The target was a YbaK/EbsC family protein from Gammaproteobacteria.

Target sequence: RQAATQEMTLVDTPNAKTIAELVEQFNLPIEKTVKTLLVKAVEDSASPLVALLVRGDHELNEVKAEKLPQVASPLTFATEEEIRALVNAGPGSLGPVNMPVPVIIDRTVAVMSDFAAGANIDGKHYFGINWDRYVATPEVADIRNVVAGDPSPDGKGTLLIKRGIEVGHIFQ

Starting nanobody, numbered sequentially along the chain: EVQLVESGGGVVQPGGSLRLSCVASRIDISFHLMAWYRQTPGNQRDWLATINSGGYTAYADSVKGRFTVSRDNAKNTVYLQMNSLRPEDTALYYCRDFNEGYWGQGTLVTVSS

Here is the predicted structure of the unmutated complex.
């Protein structure tokens, strides 16, 4: 991973709480956005919550995430009240920089540079985030749903996503 | 008015040490992400080091192992300890508060024989 090309900046985003709003209002590439999902940690954890990060156009795979040793089973999303108690900011403004709970990121997030995420301050985001500059690269895992165009499991094609089926090669 | 005031710059020989301070006034930086940057004439400000409220620190490769960022929240102050200084460390050094976007005015460090 090469050095950052942008400076991180704090941006007021009072009307952007979703990835779609952030992309639309700030003309950001969606693949440069990161969403942060807080879930209940295992009982023995020093923190009651764990932050799971996926790229803004991806979805968390709850089955994969539940297998993580830090994540309570069954996987349970934190309530807004629980989030505010620990982070002092709400859903829609969460991100990895200065996050007070343990963070685990998807493999696609680990290779991102100059990305946008919530600042852990209500109504604010950081743009231009880079790992090992503003925040340590955290634990990396495979925690997202597959998408159309992902490599097939055999490595010889791309996935076609149909209702309830995540297999196959795409023929052009 | 909120201010970040850097101090501790000066002239030092190669291999020497300096400790920079950044004192915040009219803002409590205890829970803020803070950083040090430097700037040479004709160039953009370069990131050097970051410190968060929880003790995380990170350093640019050019200063890793030579510079140490720290904080004293009781004094509302962030420090940059600079050791093994080199002529290329000559620059104007800035403190930055990421939570509110403030910059200090800078303190000049000159490393010259």

All structures and outcomes here came from computational prediction, and none was measured in an experiment.

The first candidate combined L33Y in the binder's CDR1 with S53T in CDR2, and was predicted to bind worse than the starting design. L33 had only grazed target M8, V97, N98, Y126 and Y134, while S53 had hydrogen-bonded to target N98. Both replacements added bulk, which may have crowded this area, but no reliable pose emerged to show it. The start remained the parent sequence.

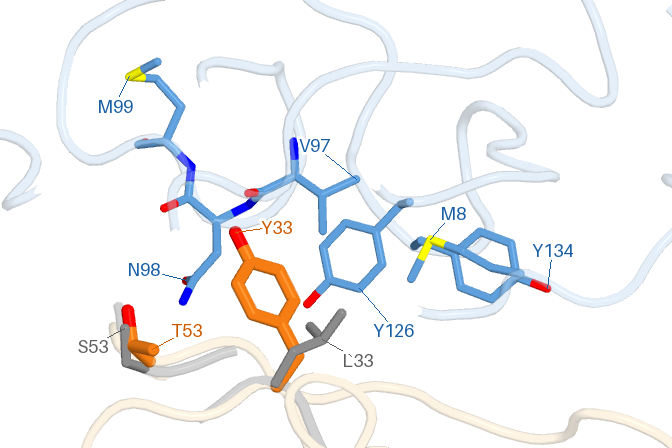
L33Y and S53T overlaid on the parent pose near target V97, N98 and Y134, with old side chains gray, new ones orange and target residues blue. Here and below, any dashes link polar atoms that lie close in one sampled model; a bond that most other predictions lack is treated as absent in the text.

With N52Y in CDR2 and N99I in CDR3, predicted affinity was lower. Binder N52 had lightly touched target N98, and binder N99 had rested against target I121. The candidate could not be placed with confidence, leaving the cause unclear, and neither replacement was kept.

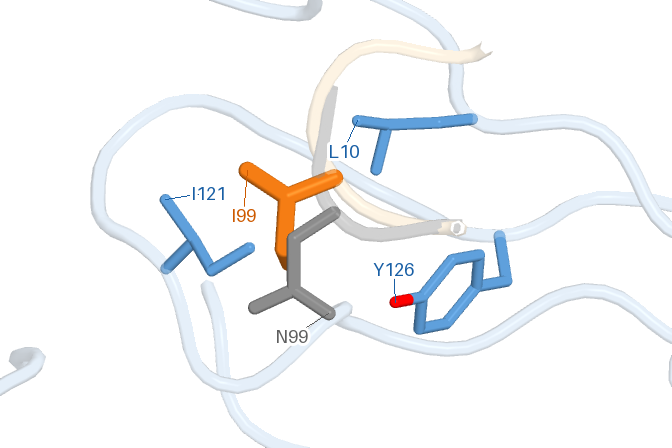
N99I overlaid on the parent pose, with target L10, I121 and Y126.

The CDR3 pair N99H and G101N was predicted to bind better. H99 preserved the packing against target I121, and N101 brushed target L10, where glycine had made no stable contact. A little extra contact surface may have helped, though the credit could not be divided. Both replacements entered the parent sequence.

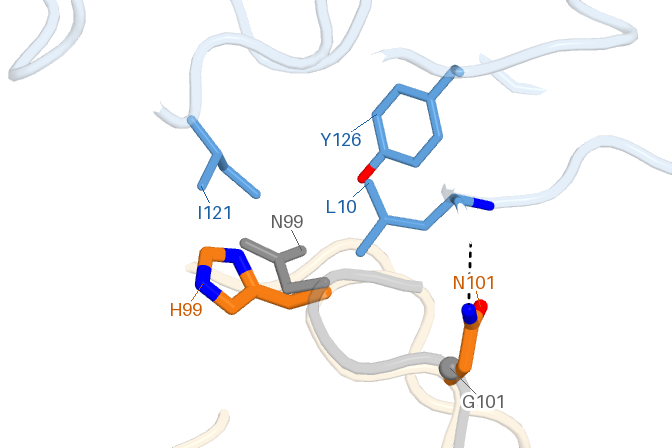
N99H and G101N with target L10, I121 and Y126.

A58Y, alone in CDR2, had a positive predicted effect and was carried forward. Alanine had packed against target R133. Tyrosine instead lay along target D132, Y134, V135 and A136 and hydrogen-bonded to the D132 backbone, suggesting that this loop suited a broad ring with a polar tip.

The pose also shifted. Binder F31 gained packing against target V87 and N88, and binder N52 against target N98. Binder W47 and T50 lost their contacts with target R133, and binder Y37 its hydrogen bond to target E7.

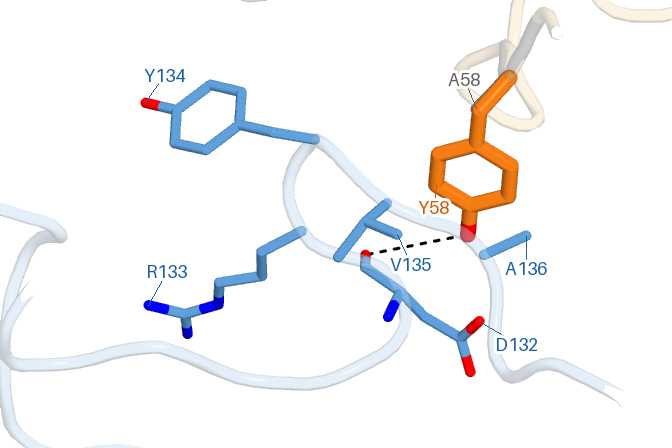
A58Y with target D132, R133, Y134, V135 and A136, the old binder overlaid on the new pose.

A candidate carrying F31Y in CDR1 and Y56T in CDR2 was predicted to bind much more weakly. Y31 kept the backbone hydrogen bond to target N98 but lost the phenylalanine's packing against target V87 and N88. The shorter T56 gave up the tyrosine's contacts with target P100 and V101. Losing two aromatic contact patches probably outweighed gains at framework residues Y37 and W47, and the pair was dropped.

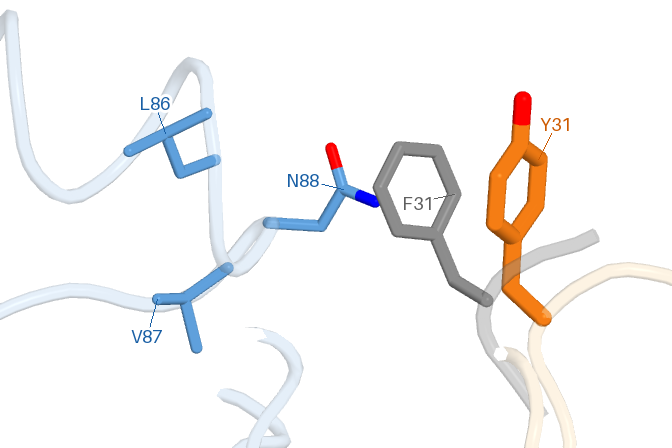
F31Y with target L86, V87 and N88.

Pairing T50V in CDR2 with F98L in CDR3 gave a strongly negative predicted effect. V50 packed against target Y134, as threonine had. Binder L98 still touched Y134 and formed a backbone hydrogen bond to target Y126, but lacked the phenylalanine's contact with target M8. Binder Y58 also lost its packing against target Y134 and V135. The parent sequence was unchanged.

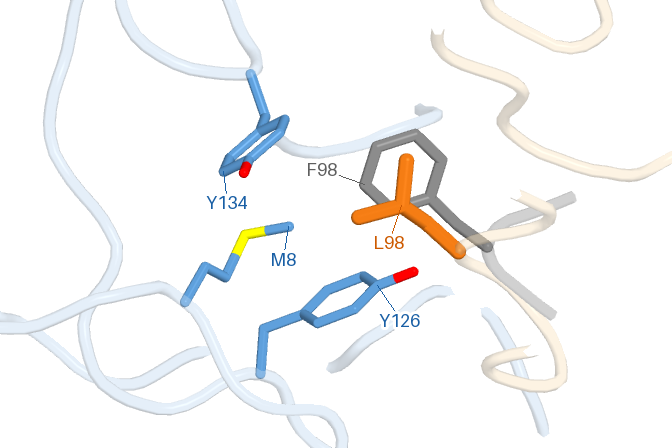
F98L with target M8, Y126 and Y134.

F98L was then tried alone, and predicted affinity was far lower. No dependable pose was found, but this replacement was evidently enough to cause a large loss without T50V. Leucine is hydrophobic yet smaller and not flat, so bridging target M8 and Y134 seemed to call for the ring. F98 stayed.

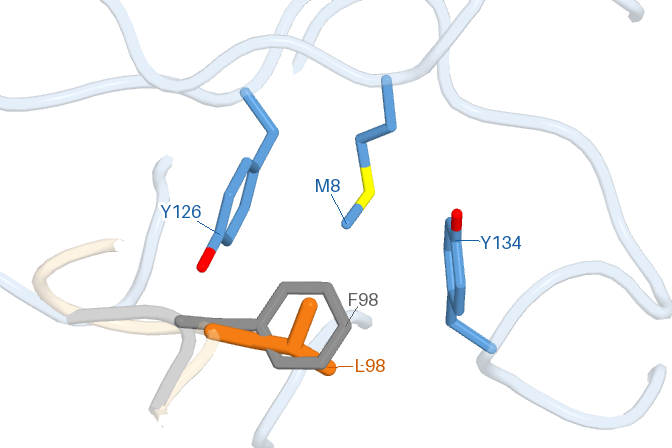
F98L overlaid on the parent pose, with target M8, Y126 and Y134.

The single CDR3 replacement R96Y was predicted to bind far worse and was discarded. In the parent sequence, R96 only grazed target Y134, and the candidate had no trustworthy pose, so contacts did not explain the loss. Charge may have mattered, since R96 had formed a salt bridge with target E7 in the starting design.

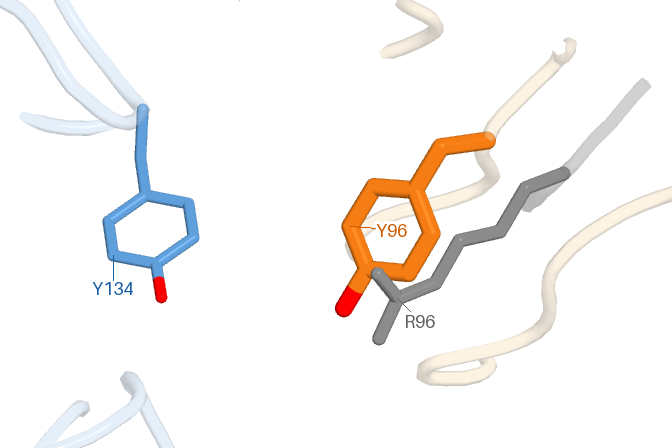
R96Y with target Y134.

For L33F together with T50S, the predicted effect was large and negative. Binder L33 had packed against target N98, and F33 reached V97, Y134 and V135 as well. S50 exchanged threonine's packing on target Y134 for a hydrogen bond to its backbone. However, the pose moved, and binder F31 lost its hold on target V87, N88 and N98. The local gains apparently did not cover that cost, and neither replacement was retained.

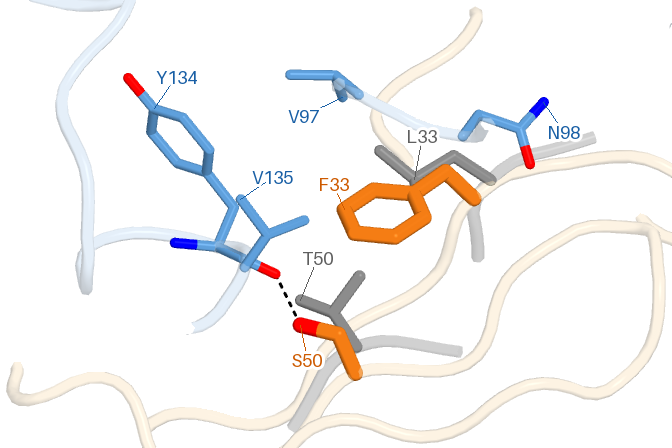
L33F and T50S with target V97, N98, Y134 and V135.

S53T combined with F98E left predicted affinity much lower. Binder S53 had made two hydrogen bonds with target N98, one through its own backbone, whereas T53 made no lasting contact. Binder E98 touched target Y134 but not M8, and its charge was probably ill suited to those largely nonpolar neighbors. The pose shifted, again detaching binder F31 from target V87, N88 and N98. The candidate was set aside.

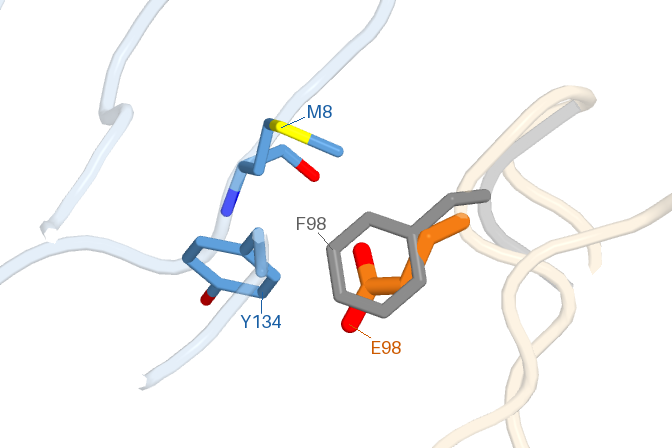
F98E with target M8 and Y134, the old binder overlaid on the new pose.

The candidate with T50V and H99G was predicted to bind more tightly and became the parent sequence. V50 kept the packing against target Y134 with a wholly nonpolar side chain. G99 traded histidine's packing on target I121 for glancing contacts with L10, I121, K124 and Y126.

Nearby, binder F98 gained a backbone hydrogen bond to target Y126. Binder L33 gained one to target N98, and binder Y37 packed against target Y134, although F31, Y56 and Y58 each lost a contact. Glycine may have let CDR3 settle closer, but neither replacement was tested alone.

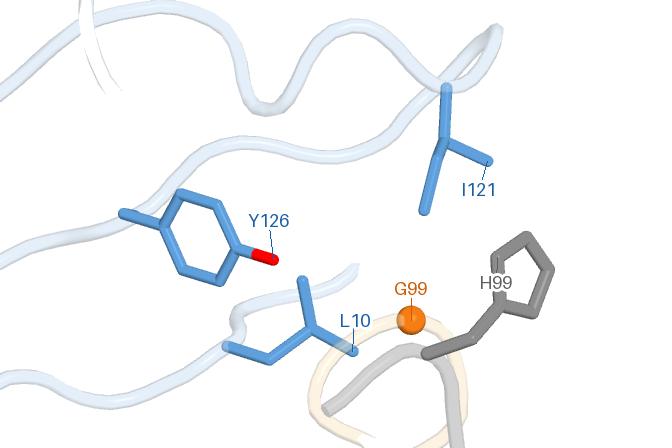
H99G with target L10, I121 and Y126.

When L33A was combined with F98L, the binder was predicted to bind much worse. L33 had packed against target N98, and binder F98 against target M8, Y126 and Y134. Both side chains shrank, and no confident placement was obtained. The earlier loss with F98L alone meant that little could be concluded about alanine. Neither was kept.

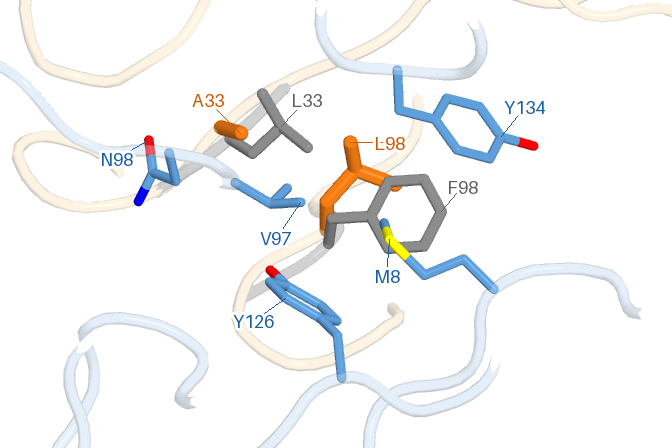
F98L and L33A overlaid on the parent pose, with target M8, V97, N98, Y126 and Y134.

F31R with F98E had a sharply negative predicted effect and was not adopted. Binder F31 had packed against target N88, and binder F98 against target M8, Y126 and Y134. Putting charges in place of both rings plausibly removed important packing, though the modelled pose was too uncertain to confirm this.

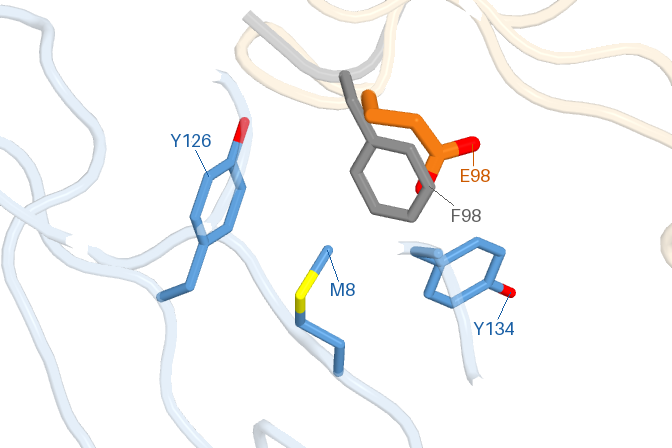
F98E overlaid on the parent pose, with target M8, Y126 and Y134.

Predicted affinity was far lower for S53T paired with F98N. These replacements altered the serine that hydrogen-bonded to target N98 and the ring that contacted target M8, Y126 and Y134. No reliable pose resulted. Small, polar asparagine was probably a poor substitute for that ring, while the threonine's share remained unknown. The parent sequence stood.

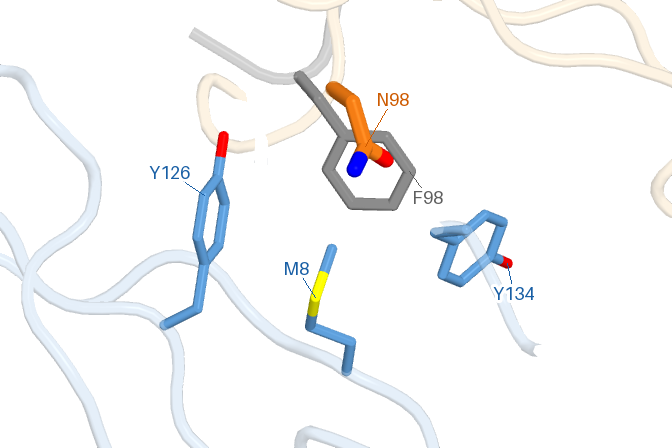
F98N overlaid on the parent pose, with target M8, Y126 and Y134.

A candidate with L33E and Y56F was predicted to bind much more weakly. E33 retained leucine's packing and backbone hydrogen bond with target N98 and added a bond to that residue's backbone. Binder R96 also regained its salt bridge with target E7. F56, however, lost the tyrosine's contact with target P100. The contacts did not readily explain so large a decline, although partly burying a glutamate may have been costly. Both replacements were dropped.

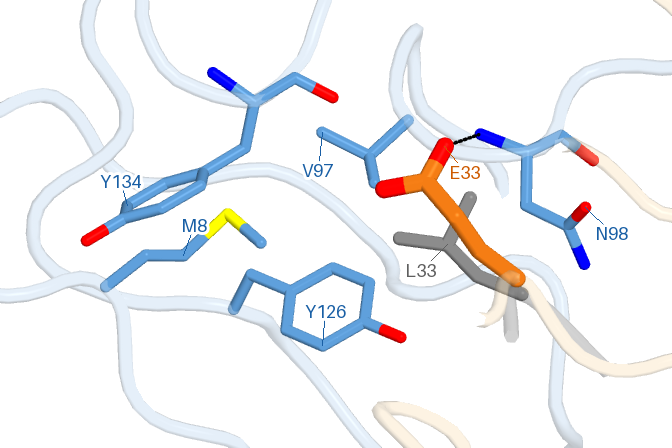
L33E with target M8, V97, N98, Y126 and Y134.

F31L and R96S together were predicted to bind far worse, and were not carried forward. They removed the ring that packed against target N88 and the arginine that lay in light contact with target E7 and Y134. Without a credible pose, the loss could not be traced to either.

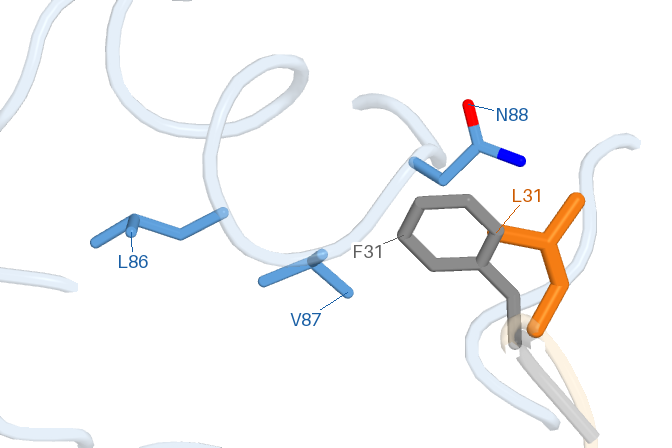
F31L overlaid on the parent pose, with target L86, V87 and N88.

With N52Y and Y59F, both in CDR2, predicted affinity was higher, and the pair joined the parent sequence. Binder N52 had packed against target N98 and hydrogen-bonded to the backbone of target M99. Y52 packed against target V97 and N98 and bonded to the backbone of target Y134, linking two loops. Position 59 had no stable target contact before or after.

Binder Y58 regained target Y134, and binder F98 extended to target T9 and L10, while L33 and S53 each lost a hydrogen bond and Y56 lost its packing. Y52 looked the likelier contributor, but it was not isolated, and it had fared worse alongside N99I in an earlier parent sequence.

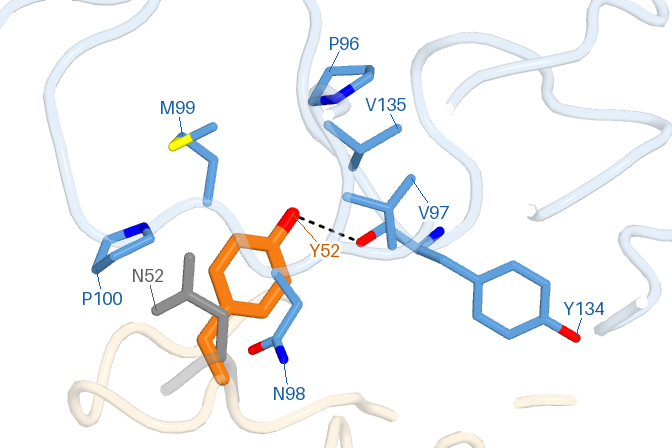
N52Y with target V97, N98, M99 and Y134.

Y52I alone left predicted affinity about the same. Isoleucine kept the packing against target N98 but lost the V97 contact and the hydrogen bond to target Y134. This suggested that those two interactions were dispensable and that nonpolar bulk against N98 could suffice. The parent sequence kept Y52.

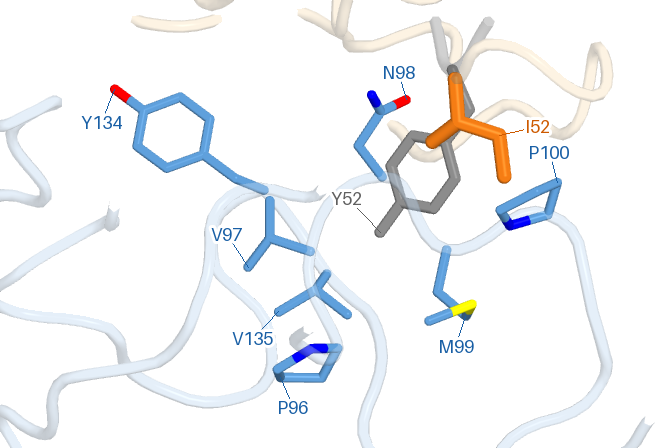
Y52I with target V97, N98, M99 and Y134.

The best design carried T50V, N52Y, A58Y, Y59F, N99G and G101N. It had a confidently modelled interface and was predicted to bind far better than the start.

Final sequence: EVQLVESGGGVVQPGGSLRLSCVASRIDISFHLMAWYRQTPGNQRDWLAVIYSGGYTYFADSVKGRFTVSRDNAKNTVYLQMNSLRPEDTALYYCRDFGENYWGQGTLVTVSS

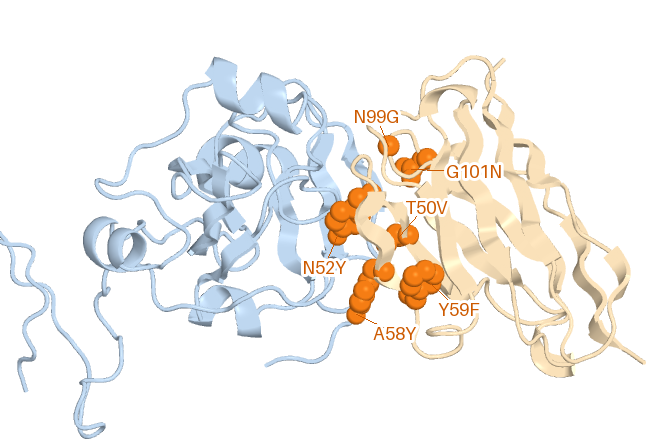
The final complex, with the target pale blue, the binder pale orange and side chains that differ from the start as orange spheres.

Overall, the predictions favored aromatic and nonpolar packing around target Y134, supplied by binder Y37, W47, V50, Y58 and F98. The clearest preferences were tyrosine over alanine at binder position 58, along the target's D132–A136 loop, and phenylalanine at binder position 98, against target M8, T9, L10, Y126 and Y134.

Around target N98, the favored binder residues were F31, L33, S53 and either tyrosine or isoleucine at 52, with F31 and S53 hydrogen-bonding through their backbones. In CDR3, the best design had glycine at 99, E100 in a salt bridge with target K124, and N101 packed against target L10 and bonded to its backbone. E100 itself was never varied.

The predictions disfavored smaller or polar residues in place of binder F98, and tyrosine in place of R96 despite that arginine's sparse contacts. Every candidate that changed binder F31, L33, S53 or Y56 was also predicted to bind worse, though always with a second replacement present, so those warnings were less certain. Extra local contacts or hydrogen bonds were not enough on their own, particularly when packing was lost elsewhere.